# Designing a nanobody against ParE

The target is the plasmid stabilization system protein ParE from Mucilaginibacter.

Target sequence: MIYEVIFRLKAEKDLEDIQDYYNKTLPILTDKFFLEFFGTMKFVEREPQLFQIRYQSIRIAPLYQFPYGIHYKEAKNKIIVYRVLHTKRYFK

Starting nanobody, numbered sequentially along the chain: EVQLVESGGGLVQAGGSLRLSCAASGFTFPPILMYWYRQAPGKEREWVAAIALYGTTVYADSVKGRFTISRDNSKNTVYLQMNSLKPEDTAVYYCNVFALVKGSGYREYWGQGTQVTVSS

Structure prediction before any mutation:
């Protein structure tokens, strides 16, 4: 089953902030971040329960090349992305 | 209004080349990622290639070394140069973008597709 992906407003803001950060640092990193981010999202869409629940029914799918995780919940036929946070901010 | 318009498809003999284009309009900013997908009759749509905003590319194993994706950010256009074409490349090729639309969030957009037919 293919899930519909929904981004909460905070997750969209997280992504905008990450884009702004890497654009100012080195734009090629923005490319690499989003390539891995959407690749990881496609993996979550196929196997939404692979990552364990970490808090409040939220699962975290970590990126490998970047110190970020995708904080999401599975609900019916939807994947709801709540946050995209740096690893030092996961539980704040 | 967001629109994706593919062009450049057609009939070509095996070993030949085609160049596909996808013109994206209605965006305020260039999409961060632009993709090519393809769908052969009776098969599921499959990913072919991706290009990111600053030129980073990724390819499906089945097309590496034969296909080249590129983009022109000034025209919001993505290209797919297809060389050494094989009959198994026969499919409808789709342009796909995933872009943030102000007030609506991230949205996925698809073109109508362009037919590529590779004869033996």
């Amino acid at each position: 089953m293919i899930y519909e992906v929904i981004f909460r407003l905070k997750a969209e803001k997280d992504l905008e902030d990450i884009q702004d950060y890497y654009n100012k640092t080195l734009p090629i990193l923005t490319d690499k971040f989003f390539l891995e981010f959407f690749g990881t999202m496609k993996f979550v869409e196929r196997e939404p329960q692979l990552f364990q629940i970490r808090y409040q029914s939220i699962r975290i799918a970590p990126l490998y090349q970047f110190p970020y995780g995708i904080h999401y919940k599975e609900a019916k036929n939807k994947i709801i992305v709540y946050r995209v946070l740096h690893t030092k901010r996961y539980f704040k | 209004e967001v629109q994706l318009v593919e062009s450049g498809g057609g009939l070509v003999q095996a070993g030949g080349s085609l160049r596909l284009s996808c013109a994206a309009s209605g965006f305020t900013f260039p999409p961060i990622l632009m993709y090519w997908y393809r769908q052969a009759p009776g098969k599921e749509r499959e990913w072919v290639a991706a290009i990111a905003l600053y030129g980073t590319t990724v390819y499906a194993d089945s097309v590496k070394g034969r296909f080249t994706i590129s983009r022109d950010n000034s025209k919001n256009t993505v290209y797919l140069q297809m060389n050494s074409l094989k009959p198994e490349d026969t499919a409808v090729y789709y342009c796909n973008v995933f872009a943030l639309v102000k007030g609506s969030g991230y949205r996925e957009y698809w073109g109508q597709g362009t037919q590529v037919t590779v004869s033996s």

All structures and changes in binding described here are computed predictions, not measurements.

## Trial 1: A52G

Problem: The binder's A52, in CDR2, rests against the target's D31. What does A52G do to predicted affinity?

Solution: It raises it, and this variant becomes the working design. G52 only grazes D31. Removing the methyl group may let the loop settle against the target, though the contacts show no clear gain.

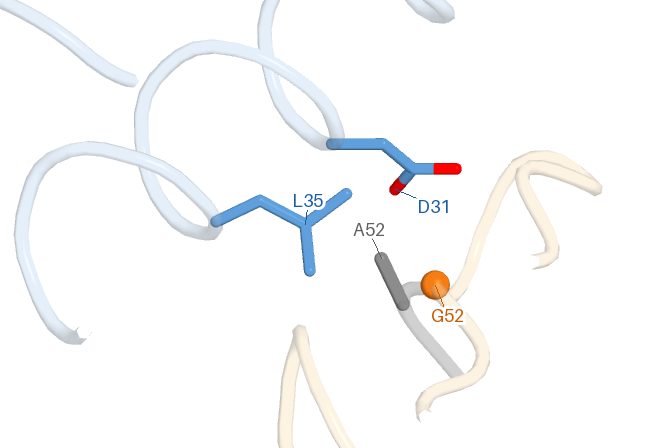
A52G near the target's D31 and L35, with the old side chain gray, the new one orange and target residues blue. In every panel, a dashed line is a polar contact in that particular model; only those that persist from model to model count as bonds in the text.

## Trial 2: L100R

Problem: In CDR3, L100 lies against the target's E12 and E16. Is the binder improved by L100R?

Solution: It appears so in the prediction, and the replacement is kept. R100 forms salt bridges with the target's E16 and D20, an acidic patch that probably suits a positive charge better than leucine. The binder's Y35 and F98 also gain contacts with target phenylalanines, while its Y106 loses some.

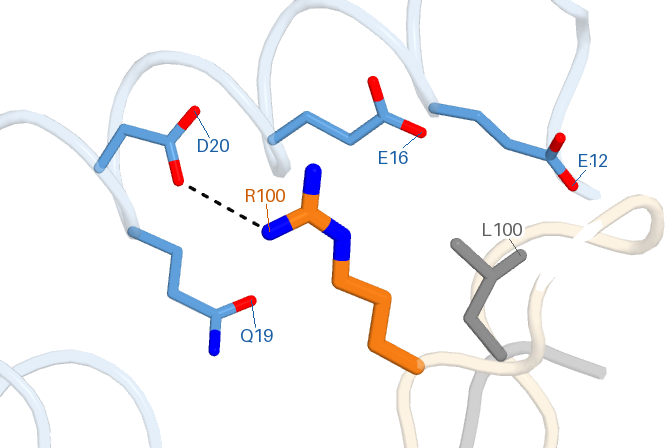
L100R with the target's E12, E16, Q19 and D20.

## Trial 3: Y35F+Y54N+F98Y+E108D

Problem: The binder's Y35 (CDR1) touches the target's F38, and Y54 (CDR2) hydrogen-bonds to N23 and covers P27, I28, T30 and D31. In CDR3, F98 meets the target's F7, F34, F37 and F38, while E108 touches F38 and pairs with K42. State how Y35F+Y54N+F98Y+E108D alters the interaction.

Solution: The predicted interaction is greatly diminished. F35 and D108 lose the target's F38, and N54 covers less surface. Y98 hydrogen-bonds to the target's E45 but keeps only F38 among the phenylalanines. Lost nonpolar contact is a likely cause, though no single replacement can be blamed.

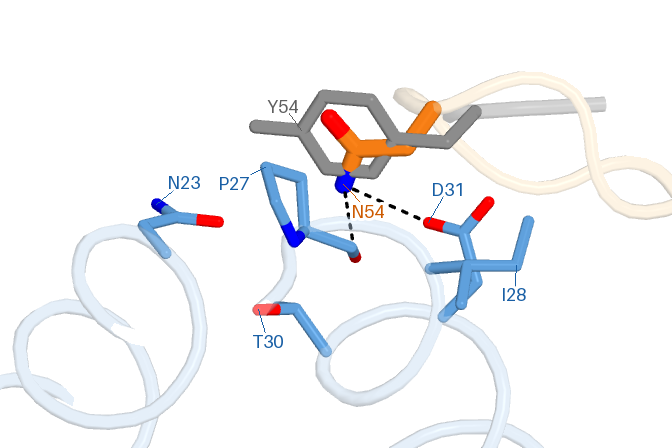
Y54N with the target's N23, P27, I28, T30 and D31.

## Trial 4: G105V

Problem: G105, in CDR3, just brushes the target's E12. Is the G105V variant predicted to be stronger or weaker than the working design?

Solution: Much weaker. V105 presses against E12, while the binder's Y35 and F98 lose contacts with target phenylalanines. The loop may need glycine's small size or flexibility to seat itself.

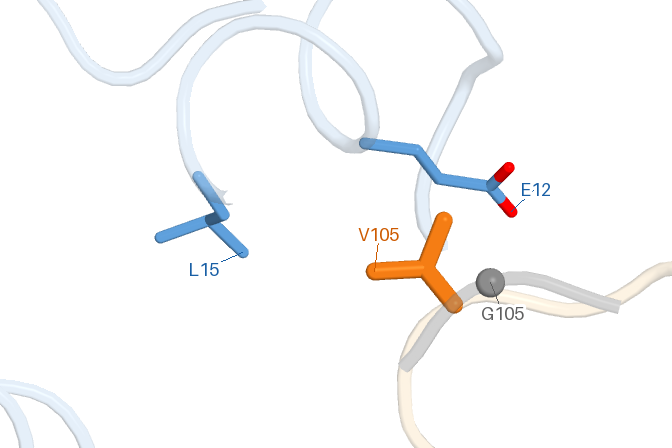
G105V with the target's E12 and L15.

## Trial 5: G52W+G55K+R100L+G105S

Problem: In CDR2, G52 grazes the target's D31 and the G55 backbone hydrogen-bonds to it. In CDR3, R100 pairs with the target's E16 and D20, and G105 skims E12. What does G52W+G55K+R100L+G105S do to predicted affinity?

Solution: It lowers it sharply. The variant cannot be placed reliably on the target, so its contacts are unknown. Crowding at 52 and 105 and removal of the arginine's charge are plausible causes.

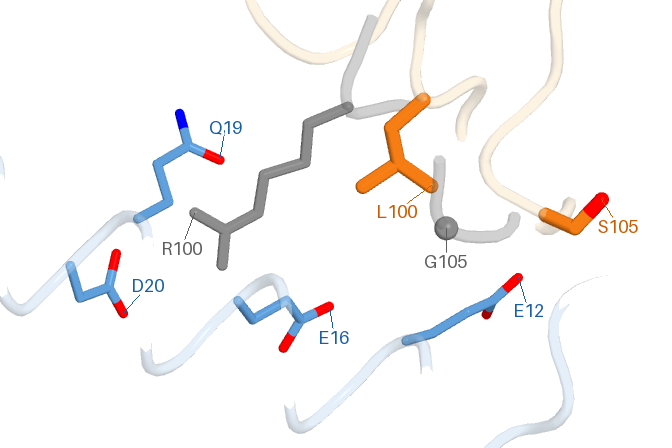
R100L and G105S, laid onto the earlier design's pose, with the target's E12, E16, Q19 and D20.

## Trial 6: F98L

Problem: F98, in CDR3, sits among the target's F7, F34, F37 and F38. Is the binder improved by F98L?

Solution: It appears not, as predicted binding worsens. L98 reaches only F38, and the binder's Y35 and E108 lose touch with that residue. Leucine is hydrophobic but seems too small to span this aromatic cluster.

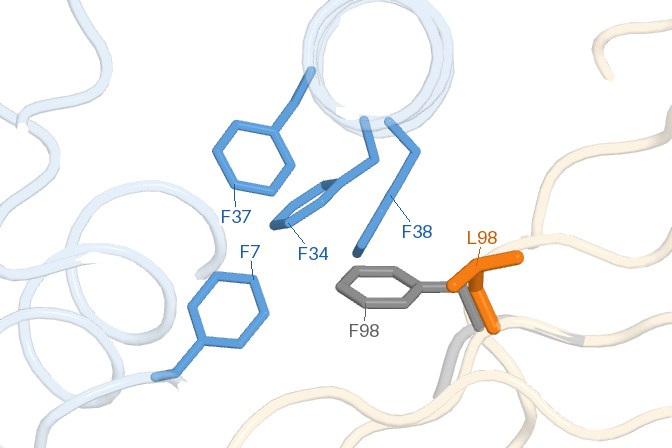
F98L with the target's F7, F34, F37 and F38.

## Trial 7: F29L+K102P+Y106F

Problem: F29 (CDR1) and K102 (CDR3) make no lasting contact with the target. Y106 (CDR3) touches the target's L15, E16 and F34 and hydrogen-bonds to Q19 and the backbone of L15 and E16. State how F29L+K102P+Y106F alters the interaction.

Solution: The predicted interaction is enhanced, and all three replacements are kept. L29 and P102 stay clear of the target. F106 retains the nonpolar contacts and hydrogen-bonds to E12 through its backbone, while the binder's R100 now bonds to Q19. The tyrosine hydroxyl seems dispensable, but proline could also help by stiffening the loop.

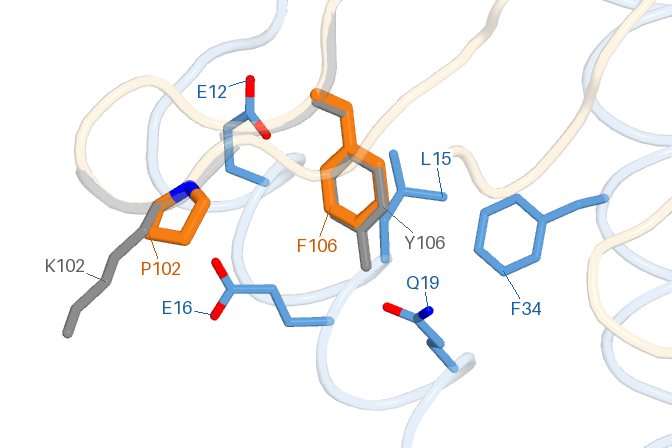
Y106F and K102P with the target's E12, L15, E16, Q19 and F34.

## Trial 8: G105F

Problem: G105, in CDR3, still only skims the target's E12. Is the G105F variant predicted to be stronger or weaker than the working design?

Solution: Far weaker. F105 reaches the target's E12, L15, E16, Q19 and F34, but the binder's Y35 loses F38 and its F98 loses F34. As with valine, added bulk seems to unseat existing contacts.

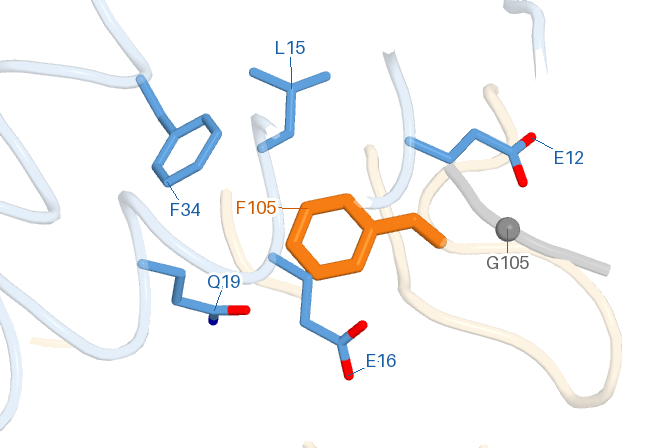
G105F with the target's E12, L15, E16, Q19 and F34.

## Trial 9: Y54R+G55Y+F106V

Problem: In CDR2, Y54 covers the target's N23, P27, T30 and D31, and the G55 backbone bonds to D31. In CDR3, F106 meets the target's E12, L15, E16 and F34. What does Y54R+G55Y+F106V do to predicted affinity?

Solution: It lowers it greatly, and no dependable binding arrangement emerges. Removing the rings at 54 and 106 may weaken both loops' hold, but the replacements cannot be judged separately.

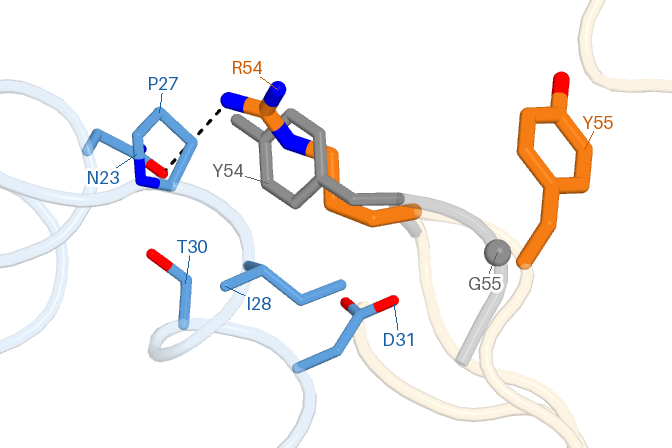
Y54R and G55Y with the target's N23, P27, I28, T30 and D31.

## Trial 10: E108I

Problem: E108, in CDR3, touches the target's F38 and forms a salt bridge with K42, but lies near the like-charged E45. Is the binder improved by E108I?

Solution: It appears not, since predicted binding weakens. I108 keeps F38 but cannot pair with K42, and the binder's F106 loses its bond to E12. The salt bridge probably outweighs any repulsion from E45.

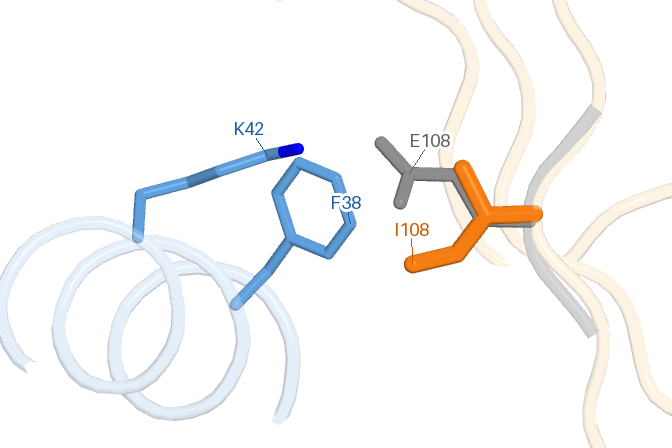
E108I with the target's F38 and K42.

## Trial 11: G55S

Problem: G55, in CDR2, hydrogen-bonds to the target's D31 through its backbone. State how G55S alters the interaction.

Solution: It leaves the predicted interaction essentially unaltered, so glycine stays. S55 makes the same bond, which needs no side chain.

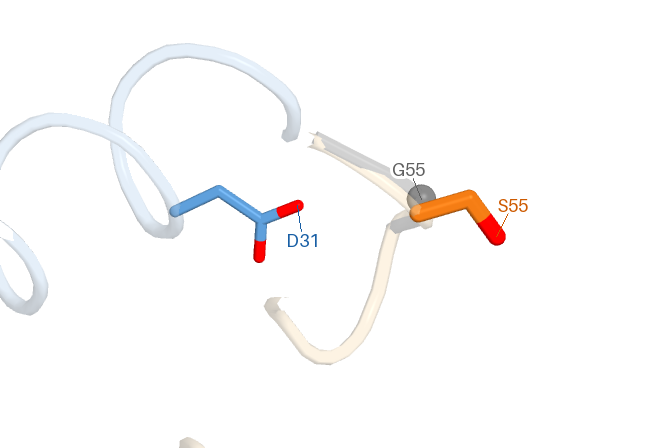
G55S with the target's D31.

## Trial 12: Y54W

Problem: Y54, in CDR2, hydrogen-bonds to the target's N23 and lies over P27, T30 and D31. Is the Y54W variant predicted to be stronger or weaker than the working design?

Solution: Neither; it is about equivalent, and tyrosine stays. W54 keeps the N23 bond and trades T30 for I28. Either ring seems to cover this surface adequately.

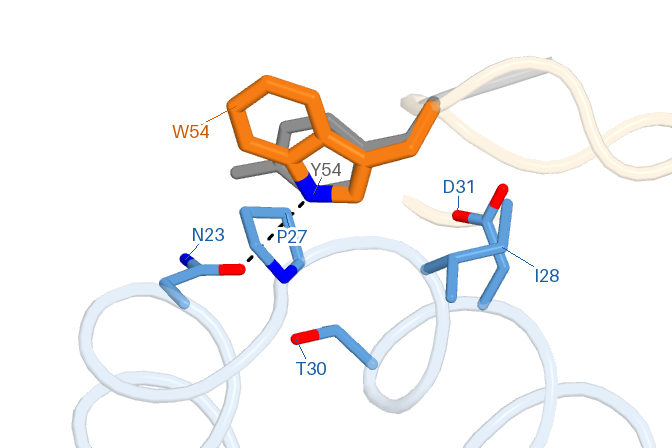
Y54W with the target's N23, P27, I28, T30 and D31.

## Trial 13: G55K

Problem: G55, in CDR2, meets the target's acidic D31 with its backbone alone. What does G55K do to predicted affinity?

Solution: Nothing meaningful, and it is not kept. K55 retains the backbone bond without forming a salt bridge. This suggests that G55K alone does not explain trial 5.

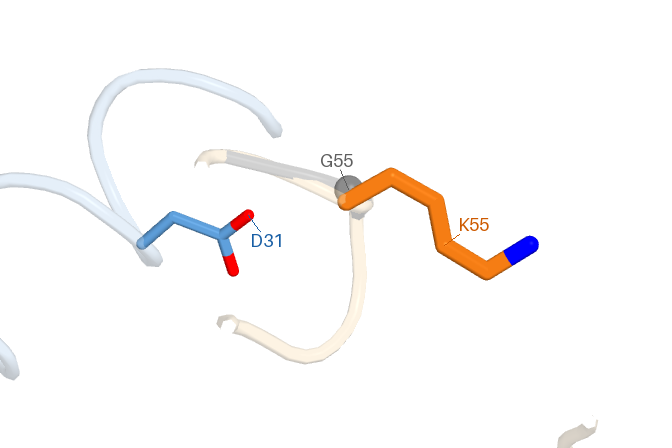
G55K with the target's D31.

## Trial 14: L33V+Y54A+T56R

Problem: L33 (CDR1) touches the target's F34, L35 and F38. In CDR2, Y54 spans the target's N23, P27, T30 and D31, while T56 touches L35 and bonds to D31 through both side chain and backbone. Is the binder improved by L33V+Y54A+T56R?

Solution: It appears not; predicted binding is much worse. V33 keeps its partners, but A54 loses the target's N23 and T30. R56 reaches I28 and K32 but gives up the side-chain bond to D31, and the binder's Y35 and F98 lose aromatic contacts. The missing ring and a positive charge beside K32 may both contribute.

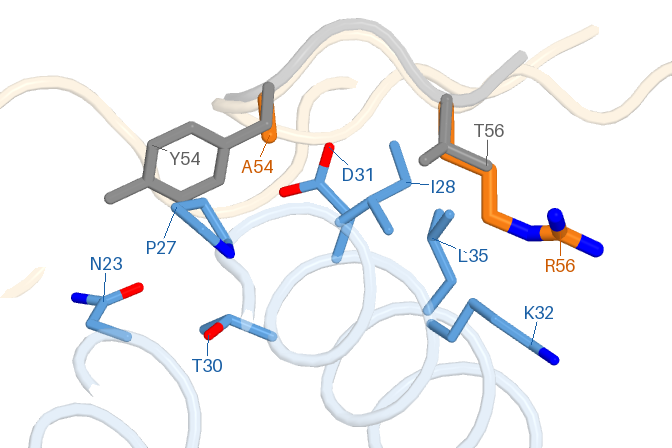
Y54A and T56R with the target's N23, P27, I28, T30, D31, K32 and L35.

## Trial 15: L53K

Problem: L53, in CDR2, makes a backbone hydrogen bond to the target's D31. State how L53K alters the interaction.

Solution: The predicted interaction is much the same, so leucine stays. K53 preserves the bond, and its charge finds no partner on the target.

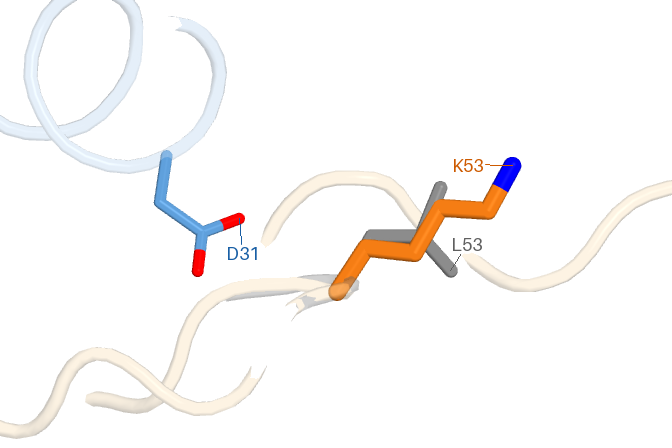
L53K with the target's D31.

## Trial 16: L53H+Y54Q+G105N

Problem: In CDR2, the L53 backbone bonds to the target's D31, and Y54 covers N23, P27, T30 and D31. G105 (CDR3) grazes the target's E12. Is the L53H+Y54Q+G105N variant predicted to be stronger or weaker than the working design?

Solution: Much weaker. H53 keeps its bond, but Q54 loses the target's N23 and T30. N105 leans on E12, and the binder's R100 loses its salt bridge to D20. Ring loss at 54 and crowding at 105 are both plausible causes.

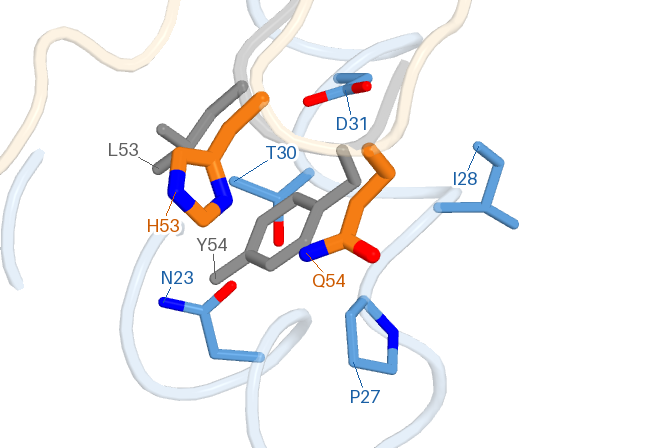
Y54Q and L53H with the target's N23, P27, I28, T30 and D31.

## Trial 17: L29F+R100K+S104A+F106Y

Problem: L29 (CDR1) stays off the target. In CDR3, R100 engages the target's E16, Q19 and D20, S104 brushes E12, and F106 meets E12, L15, E16 and F34. What does L29F+R100K+S104A+F106Y do to predicted affinity?

Solution: It lowers it steeply. K100 pairs only with E16, Y106 gains F7 but leaves E16 and F34, and F29 and A104 have no stable contacts. Lysine may be unable to match arginine's broad bonding group, though the other replacements could share the blame.

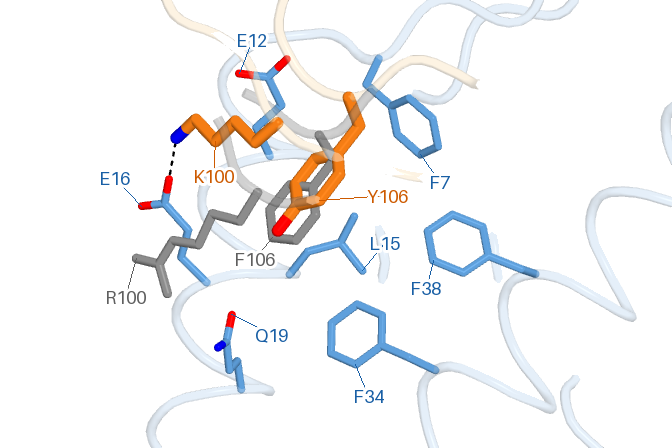
F106Y and R100K with the target's F7, E12, L15, E16, Q19, F34 and F38.

## Trial 18: A50P+Y54F+T56S+S104V

Problem: In CDR2, A50 grazes the target's L35, Y54 bonds to N23 and covers P27, T30 and D31, and T56 bonds to D31 and touches L35. S104 (CDR3) skims the target's E12. Is the binder improved by A50P+Y54F+T56S+S104V?

Solution: It appears so in the prediction, and this becomes the working design. P50 now rests on L35, while S56 leaves it but keeps the D31 bonds. F54 gives up the N23 hydrogen bond and adds I28, and V104 still only skims E12. Better nonpolar contact may explain the gain, which belongs to the set as a whole.

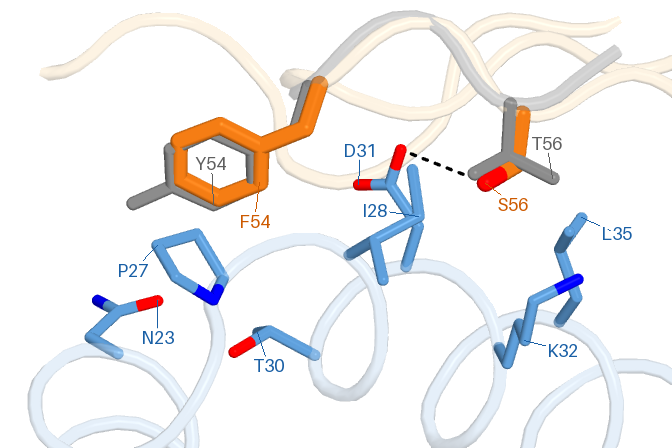
Y54F and T56S with the target's N23, P27, I28, T30, D31, K32 and L35.

## Trial 19: L53S

Problem: L53, in CDR2, still holds the target's D31 through its backbone. State how L53S alters the interaction.

Solution: The predicted interaction hardly changes, and leucine stays. S53 keeps the bond, again suggesting that this side chain matters little.

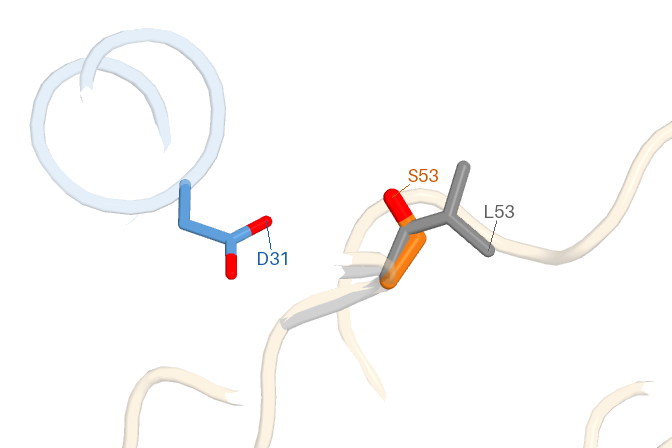
L53S with the target's D31.

## The final design

The best design comes from trial 18 and carries F29L+A50P+A52G+Y54F+T56S+L100R+K102P+S104V+Y106F. It is predicted to bind far better than the starting nanobody, with a confidently modelled interface.

Final sequence: EVQLVESGGGLVQAGGSLRLSCAASGFTLPPILMYWYRQAPGKEREWVAPIGLFGSTVYADSVKGRFTISRDNSKNTVYLQMNSLKPEDTAVYYCNVFARVPGVGFREYWGQGTQVTVSS

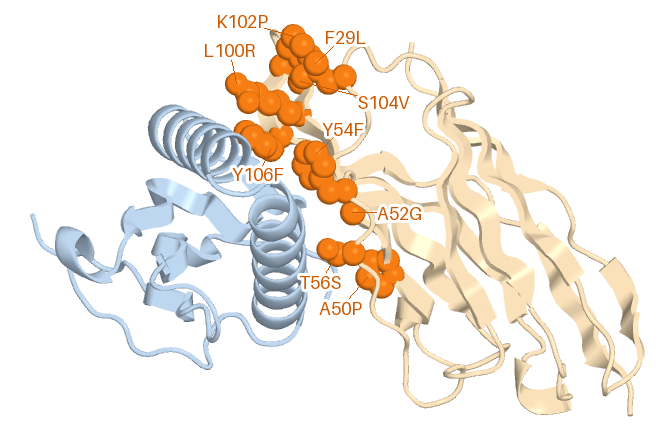
The final complex, with the target pale blue, the binder pale orange and the side chains that differ from the start as orange spheres.

## What this target wants from a binder

The predictions favor hydrophobic cover for the target's F7, L15, F34, L35, F37 and F38. The binder's F98 and F106 supply much of it, supported by I32, L33, Y35 and P50. Around this patch they favor complementary charges: the binder's R100 against the target's E16 and D20, and its E108 against K42. The binder's R107, never varied, also pairs with the target's E12.

In CDR2, the predictions favor glycine at 52, an aromatic ring at 54 over the target's P27, and a small hydroxyl side chain at 56 for the target's D31. Positions 53 and 55 hold D31 through their backbones and tolerate both serine and lysine.

The changes to avoid, on these predictions, are adding a side chain at binder position 105, shrinking F98 and removing the charge at 108. Every variant lacking a ring at 54 also fares poorly, although each carries other replacements too.